# Designing a helical minibinder against the ferric uptake regulation protein

The binder covered a mostly helical patch of the ferric uptake regulation protein, together with adjoining loop and strand residues. This surface combined tyrosines and aliphatic side chains with several arginines and an aspartate.

Target sequence: MTSRNELTRNQSLVFDALAKAEGPLSAYTILDKLRDDGFRAPLQVYRALDKLVDFGIVHRVESLNAFVACAHPDCGQHGVVAFAICDKCGHVSEFSDDVIEDQVRGRASSNGFKLSKTTIEIRGTCANCLNS

Starting design, a 91-residue minibinder: SRIAALFRRYVSSEEPIQRLLAVIERLTPEHQEQALAAGRRGYELTGSMAGFFEQFFRVLDGLIKRYLPELSERLEDASEAFWEQFEAENQ

Predicted starting complex, target first:
């Protein structure tokens, strides 16, 4: 049994802030939201975020320098995580695709590159914003 | 040092500065410059020294975790003290 299944108080507070958010939050925004809960510096937030990312329940959105709670029950099962980012509302959808993952892994292997992490980010307008 | 002068520009209390320097001086000059470079990128992205120090401390933490993990708690405590003072004096 791993400690991954039991979040510390700080990890729970950071996760809850992300889970309630309408879109991605930066570490500084999370700090600002959690000041009354004992968070005093961004490093405390980053340390919690690092663990939540390691557990696969939070993802970093690199182009936004921000974080989202994972929306899928089997998060962390894939080496490639893709995000669709709505330019209108900021909603971030996560998806993965075995064909994309295999192609990226194959390209890295043929170049002698050892993969550790792959992130794909796309920008556009989500279905909700298109129908509003 | 160069980092000490930078800290003193934004924080008047010497105690958190000295605690940070004691940790930072254990890293190589190359690792110290890596943290400074990250800070400069944080400033370029945000236009603020809050952005500078946010990225500076994030990279410093990664280096400490990797090369000097026994100093991890000291870094956390010192950065909290520094950040509290920085915000009080600059925001």
């Amino acid at each position: 049994m791993t400690s991954r299944n039991e979040l510390t108080r700080n990890q729970s507070l950071v996760f809850d802030a992300l889970a309630k958010a309408e879109g991605p939050l930066s570490a500084y925004t999370i700090l600002d939201k959690l000041r009354d809960d004992g968070f005093r510096a961004p490093l405390q937030v980053y340390r919690a975020l690092d663990k939540l990312v390691d557990f696969g329940i939070v993802h970093r959105v690199e182009s936004l320098n921000a974080f989202v709670a994972c929306a899928h029950p089997d998060c962390g099962q894939h080496g490639v995580v893709a995000f669709a980012i709505c330019d209108k509302c900021g909603h971030v959808s996560e998806f993965s695709d075995d064909v994309i993952e295999d192609q990226v892994r194959g390209r890295a292997s043929s170049n002698g590159f050892k993969l550790s992490k792959t992130t794909i980010e796309i920008r556009g307008t989500c279905a909700n914003c298109l129908n509003s | 040092s160069r980092i000490a002068a930078l800290f003193r520009r934004y924080v008047s209390s010497e105690e958190p500065i000295q605690r940070l320097l004691a940790v930072i001086e254990r890293l190589t000059p190359e690792h110290q410059e890596q943290a400074l470079a990250a800070g400069r990128r944080g400033y370029e992205l945000t236009g603020s020294m809050a952005g500078f120090f946010e990225q500076f401390f994030r990279v410093l933490d990664g280096l400490i975790k990797r090369y000097l993990p026994e100093l991890s708690e000291r870094l956390e405590d010192a950065s909290e003290a520094f950040w509290e003072q920085f915000e009080a004096e600059n925001q």

All structures and outcomes described here were computed, and none has been tested experimentally. Each trial mutated the incumbent, meaning the best design up to that point, and was compared with it.

## 1. W83V

Binder W83, on helix 5, lay against target Y28, A41 and P42. Placing W83V in this binding region was predicted to disfavor binding strongly, and the starting design was retained. The variant could not be placed reliably on the target, so its contacts were unknown. The large indole ring may have been an important support for the starting interface.

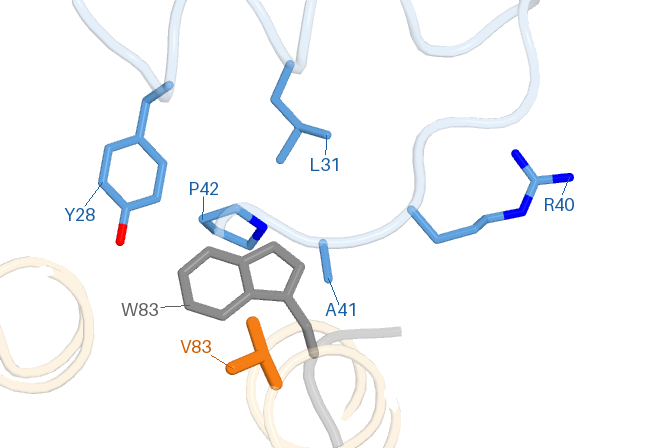
W83V beside target Y28, A41 and P42, with the old side chain in gray, the new one in orange and target residues in blue. Dashes in these pictures mark polar contacts in a single prediction; the text goes by what most predictions agree on, which may be fewer bonds.

## 2. L45R and E80T

Binder L45, on helix 3, had no persistent target contact. E80, on helix 5, formed a salt bridge with target R40, touched A41 and hydrogen-bonded to Q44. The two mutations left the design a stronger predicted binder, and it became the incumbent. T80 kept only the A41 contact, R45 found no stable partner, and binder E76 now touched target Q44. A compact threonine may have fitted better beside the target loop, but neither mutation was tested alone.

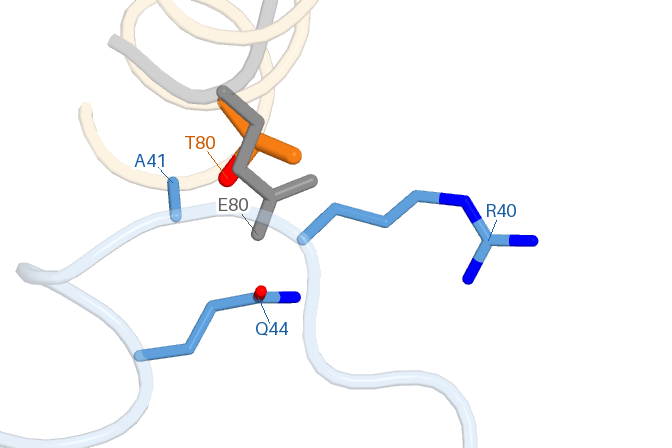
E80T with target R40, A41 and Q44.

## 3. W83F

Binder W83 still covered target Y28, A41 and P42. The predicted affinity of the W83F variant seemed about the same as the incumbent's, and tryptophan stayed. Phenylalanine reached the same residues, suggesting that a smaller aromatic ring could do the same job. Binder E54 gained contact with target P42 and binder Q55 hydrogen-bonded to target Y46, while binder E76 lost target Q44.

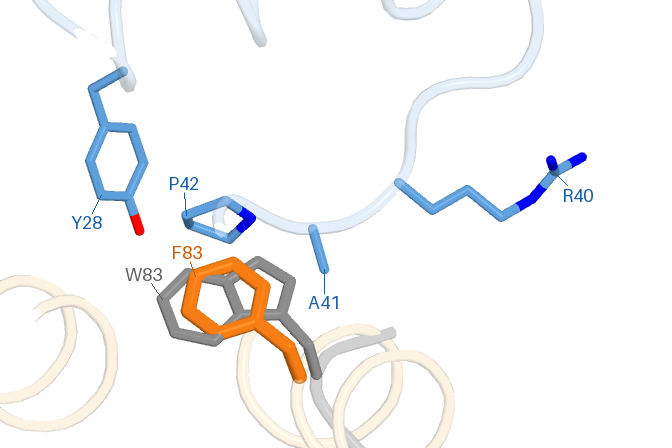
W83F with target Y28, R40, A41 and P42.

## 4. S72A and E84I

On binder helix 5, S72 hydrogen-bonded to target R47 through both backbone and side chain, and E84 formed a salt bridge with target R40. The computed verdict on S72A with E84I was neutral, and neither was adopted. A72 preserved the backbone bond and I84 still rested against R40, although binder E76 lost target Q44. The serine hydroxyl and this salt bridge therefore appeared dispensable, unless opposing effects had cancelled.

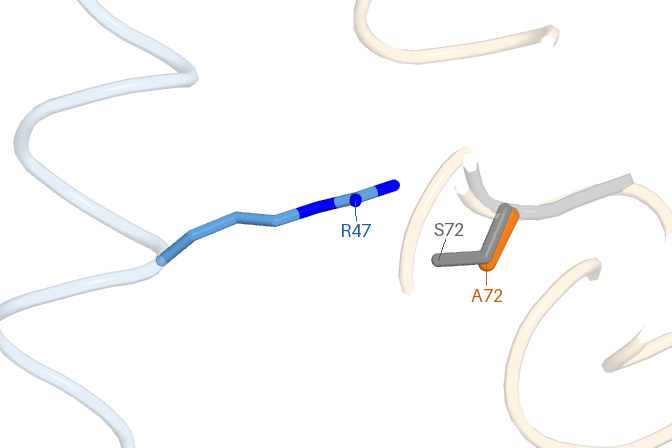
S72A with target R47.

## 5. E54Q and S79T

Binder E54, on helix 4, touched target Y28 and hydrogen-bonded to Y46, while S79, on helix 5, only grazed target L43. Given E54Q and S79T, the binder was expected to bind much as before, so the incumbent stood. Q54 lay against target Y28 and P42, and T79 made fuller contact with L43. Binder Q55 took over the hydrogen bonding to Y46, which may have compensated for the bond lost at position 54.

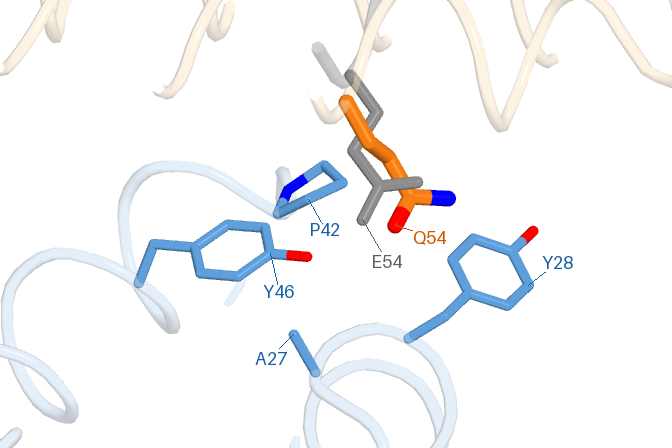
E54Q with target A27, Y28, P42 and Y46.

## 6. R58H

Binder R58, on helix 4, rested on target Y46 and formed a salt bridge with D50, but also lay near the positively charged target R60. R58H was predicted to favor binding and was carried forward. Histidine kept the Y46 contact and hydrogen-bonded to D50, and binder Q55 gained a hydrogen bond to Y46. The mostly uncharged ring probably relieved repulsion from R60 while still giving D50 a partner.

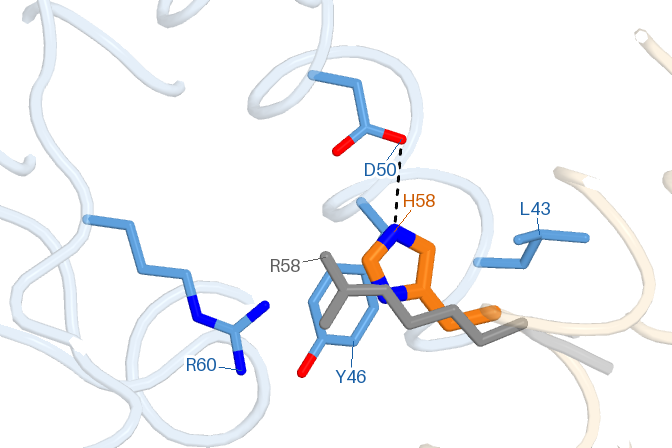
R58H with target L43, Y46, D50 and R60.

## 7. W83V

In the incumbent carrying R45, T80 and H58, binder W83 continued to contact target Y28, A41 and P42. W83V left this design a weaker predicted binder and was not kept. Valine touched A41 and P42 but fell short of Y28, which instead met binder A50 and E54. These substitute contacts apparently did not make up for the ring in this background.

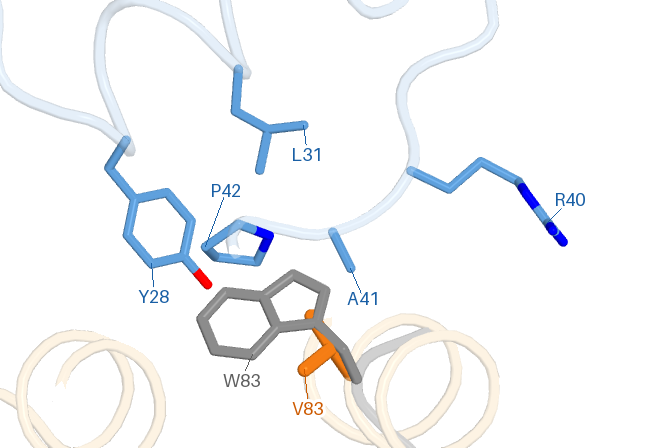
W83V with target Y28, L31, R40, A41 and P42.

## 8. V59K

Binder V59, on helix 4, made no lasting contact with the target. The modelled affinity of the V59K variant appeared to match the incumbent's, and the mutation was set aside. Lysine did not engage the target either, which probably explained why the added charge was tolerated.

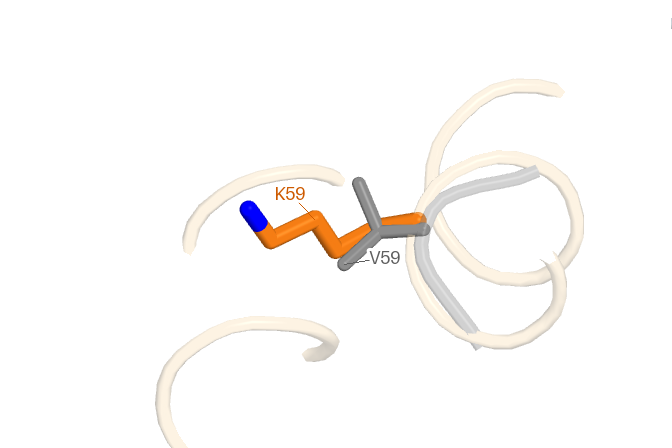
V59K, with no target residue near enough to be shown.

## 9. R45K and E76R

Binder R45 by now touched target N65, and E76, on helix 5, formed a salt bridge with target R47. For R45K with E76R, the predicted verdict was a large loss, and both were discarded. K45 hydrogen-bonded to the backbone of target S63, while R76 lay against R47. Turning an attractive charge pair into a repulsive one was the likeliest cause, although a contribution from R45K could not be excluded.

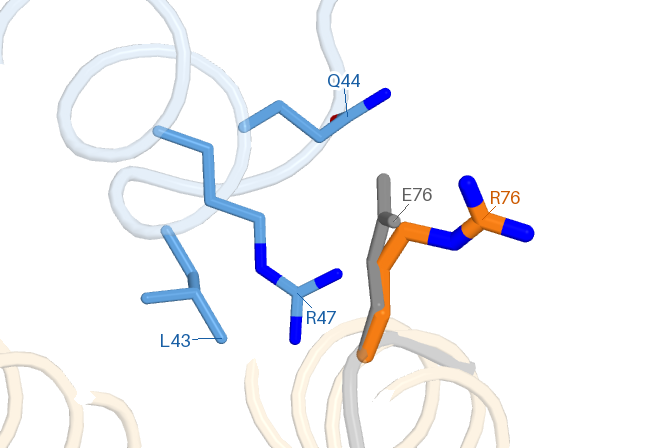
E76R with target L43, Q44 and R47.

## 10. R45S, D61S and E76Y

Binder R45 contacted target N65. Binder D61, on helix 4, touched target L43, and both D61 and E76 formed salt bridges with target R47. With the three mutations, the binder was expected to bind worse, and the incumbent remained.

S45 lost its contact, S61 kept only L43, and Y76 spread over target L43, Q44 and R47, hydrogen-bonding to Q44. Binder E73 formed a new salt bridge with R47, but binder S72 lost its bonds to that arginine, and binder K65 approached the like-charged target K51. Disruption of the polar network around R47 may have been responsible, though no single mutation could be blamed.

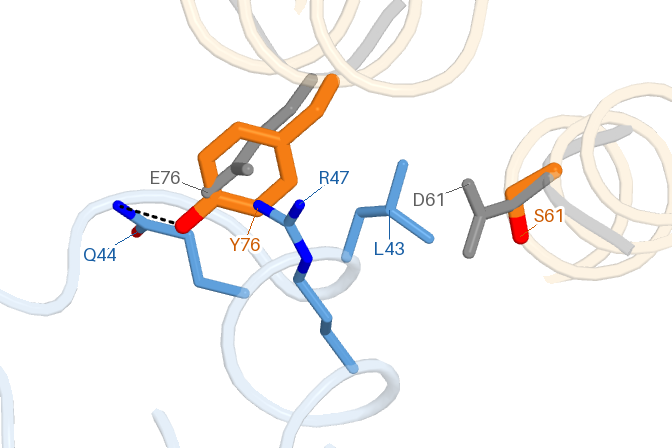
E76Y and D61S with target L43, Q44 and R47.

## 11. E54K

Binder E54 lay against target Y46 and hydrogen-bonded to it. E54K at this interface position was predicted to disfavor binding strongly and was rejected. Lysine shifted to target Y28 and P42, and binder E87 lost its hydrogen bond to Y28. Glutamine had made the same contacts in trial 5 without a net penalty, so the more likely problem was a positive charge facing an arginine-rich surface.

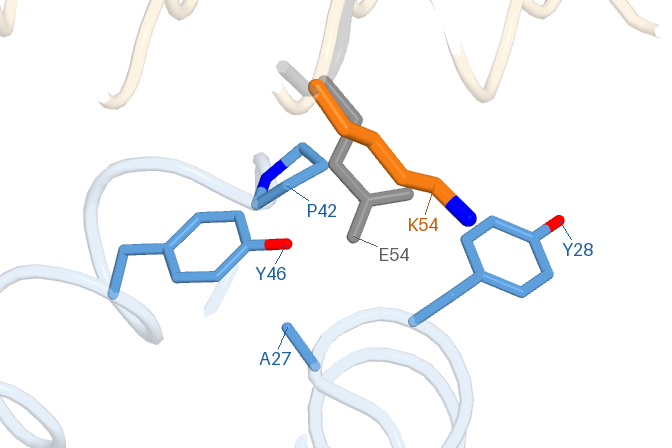
E54K with target A27, Y28, P42 and Y46.

## 12. H31Q

Binder H31, on helix 3, had no consistent partner on the target. H31Q left the design an about equally good predicted binder and was not carried forward. Glutamine likewise made no stable contact, as expected for a position outside the interface.

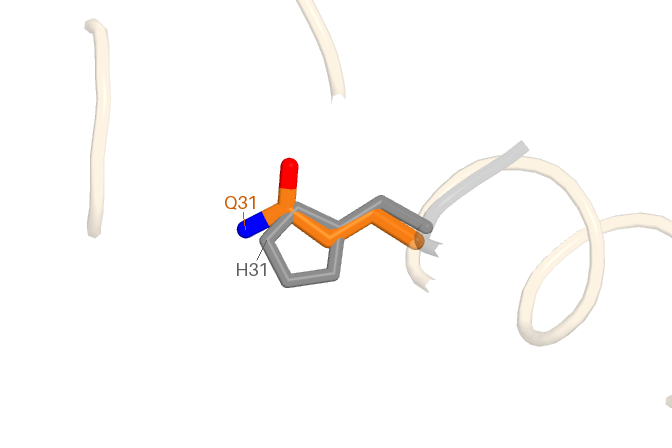
H31Q, with no target residue within drawing distance.

## 13. H58Y, T80H and E84D

Binder H58 contacted target Y46 and D50, T80 touched target R40 and A41, and E84 lay along R40 in a salt bridge. The predicted affinity of the triple variant appeared far lower than that of the incumbent, which was retained.

Y58 kept its partners and added a hydrogen bond to target R60. H80 exchanged R40 for target Q44, and D84 kept the salt bridge but no longer lay along the arginine. Larger rings or looser packing around R40 may have mattered, but the contacts did not clearly explain so large a loss.

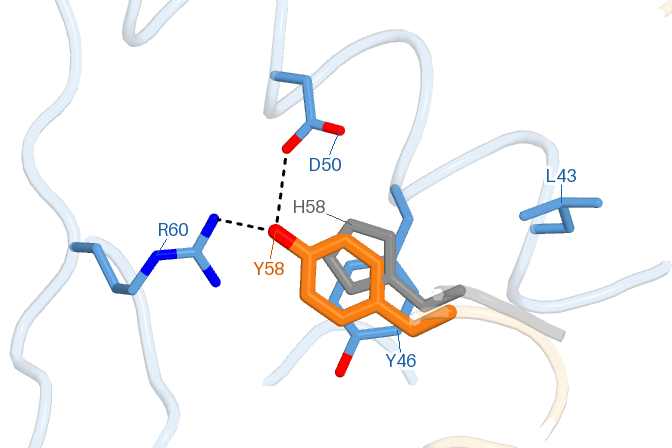
H58Y with target L43, Y46, D50 and R60.

## 14. V59K and W83V

Binder V59 had no regular target contact, whereas W83 covered target Y28, A41 and P42. The computed verdict on the pair was neutral, leaving the incumbent in place. V83 touched only A41, binder A50 and E54 met Y28, and binder S72 lost its side-chain bond to target R47. Because W83V alone had weakened predicted binding in this same incumbent, V59K seemed to offset the cost. The contacts did not show how, since K59 did not engage the target.

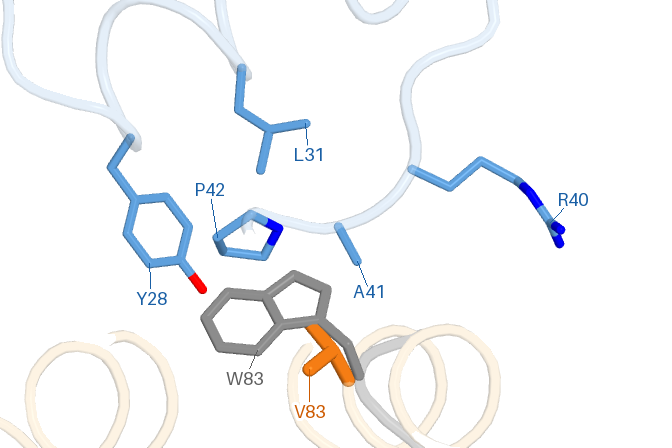
W83V in the double variant, with target Y28, A41 and P42.

## 15. L75I

Binder L75, on helix 5, only brushed target L43. Given L75I, the binder was expected to bind about as well as before, and leucine was kept. Isoleucine made glancing contacts with target L43 and R47, while binder D61 no longer lay closely against R47. This marginal position apparently accepted either aliphatic shape.

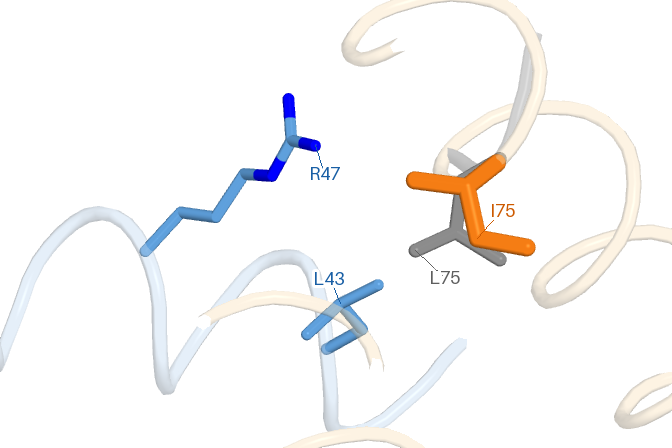
L75I with target L43 and R47.

## 16. V59K, E76L and W83V

Binder V59 lacked a target partner, E76 formed a salt bridge with target R47, and W83 rested on target Y28, A41 and P42. Together the mutations were predicted to favor binding, and all three entered the incumbent.

L76 lay across target L43, Q44 and R47. K59 remained unengaged, V83 touched A41, and binder A50 and E54 met Y28. This variant differed from that of trial 14 only by E76L, which tied the gain to leucine in this background. Nonpolar contact with L43 and the aliphatic portions of Q44 and R47 probably outweighed the lost salt bridge.

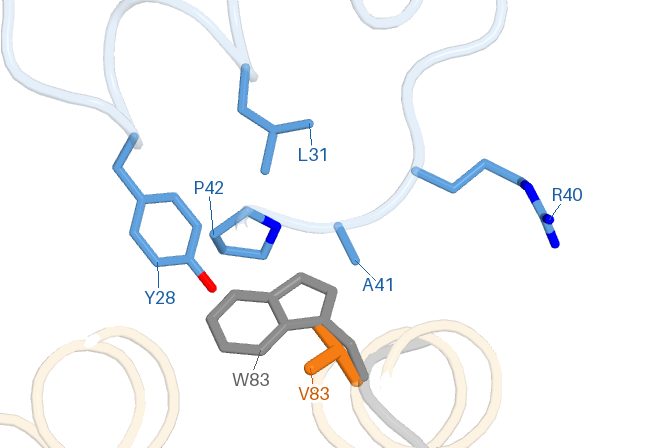
W83V in the triple variant, with target Y28, A41 and P42.

## 17. D61Y, S72L and E87K

Binder D61 and S72 held target R47 through a salt bridge and hydrogen bonds. Binder E87, on helix 5, hydrogen-bonded to target Y28 and formed a salt bridge with target R35. The three mutations left the design a far weaker predicted binder and were discarded. No reliable bound arrangement emerged, so new contacts could not be assigned. Crowding around R47 and a positive charge near R35 were both plausible causes, but their effects were not separated.

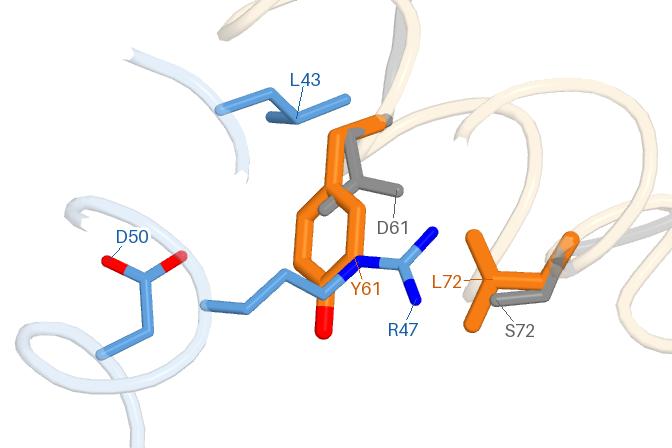
D61Y and S72L, overlaid on the incumbent's pose, with target L43, R47 and D50.

## The final design and what the target favored

The best design came from trial 16 and carried L45R, R58H, V59K, E76L, E80T and W83V. It was predicted to bind far better than the starting design, and its interface was modelled with confidence.

Final sequence: SRIAALFRRYVSSEEPIQRLLAVIERLTPEHQEQALAAGRRGYERTGSMAGFFEQFFHKLDGLIKRYLPELSERLLDASTAFVEQFEAENQ

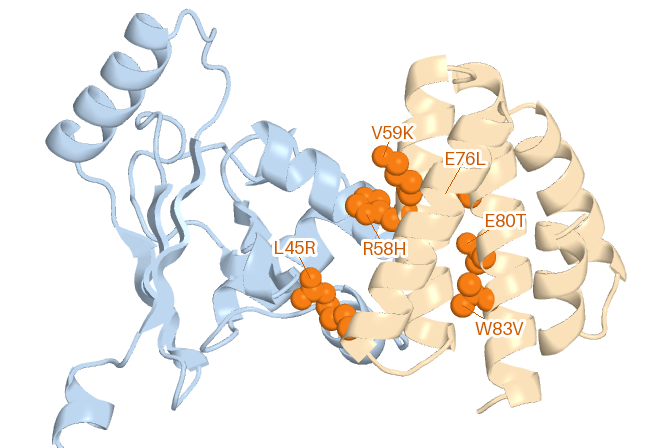
The final complex, with the target in pale blue, the binder in pale orange and side chains that differ from the start as orange spheres.

Binder helices 4 and 5 carried most of the interface. The predictions most clearly favored histidine at position 58, touching target Y46 and bonding to D50 without a full positive charge near R60, and leucine at position 76, covering target L43, Q44 and R47. Threonine at 80 and arginine at 45 were favored as a pair. Position 83 accepted tryptophan or phenylalanine, whereas valine avoided a penalty only alongside K59.

The favored design also kept polar binder partners for the target's charged and hydroxyl groups: E54 and Q55 for target Y46, D61 and S72 for target R47, K65 for target D50, E84 for target R40, and E87 for target Y28 and R35. Of these, E54 tolerated glutamine, S72 alanine and E84 isoleucine, each within a double mutation.

The predictions argued chiefly against new positive charge facing this arginine-rich surface, directly at binder position 54 and, in combined mutations, at 76 and 87. They also disfavored combinations that replaced binder D61 or put larger rings at 58 and 80. Overall, they favored a binder that covered the target's exposed nonpolar groups while meeting its arginines with acidic or uncharged side chains.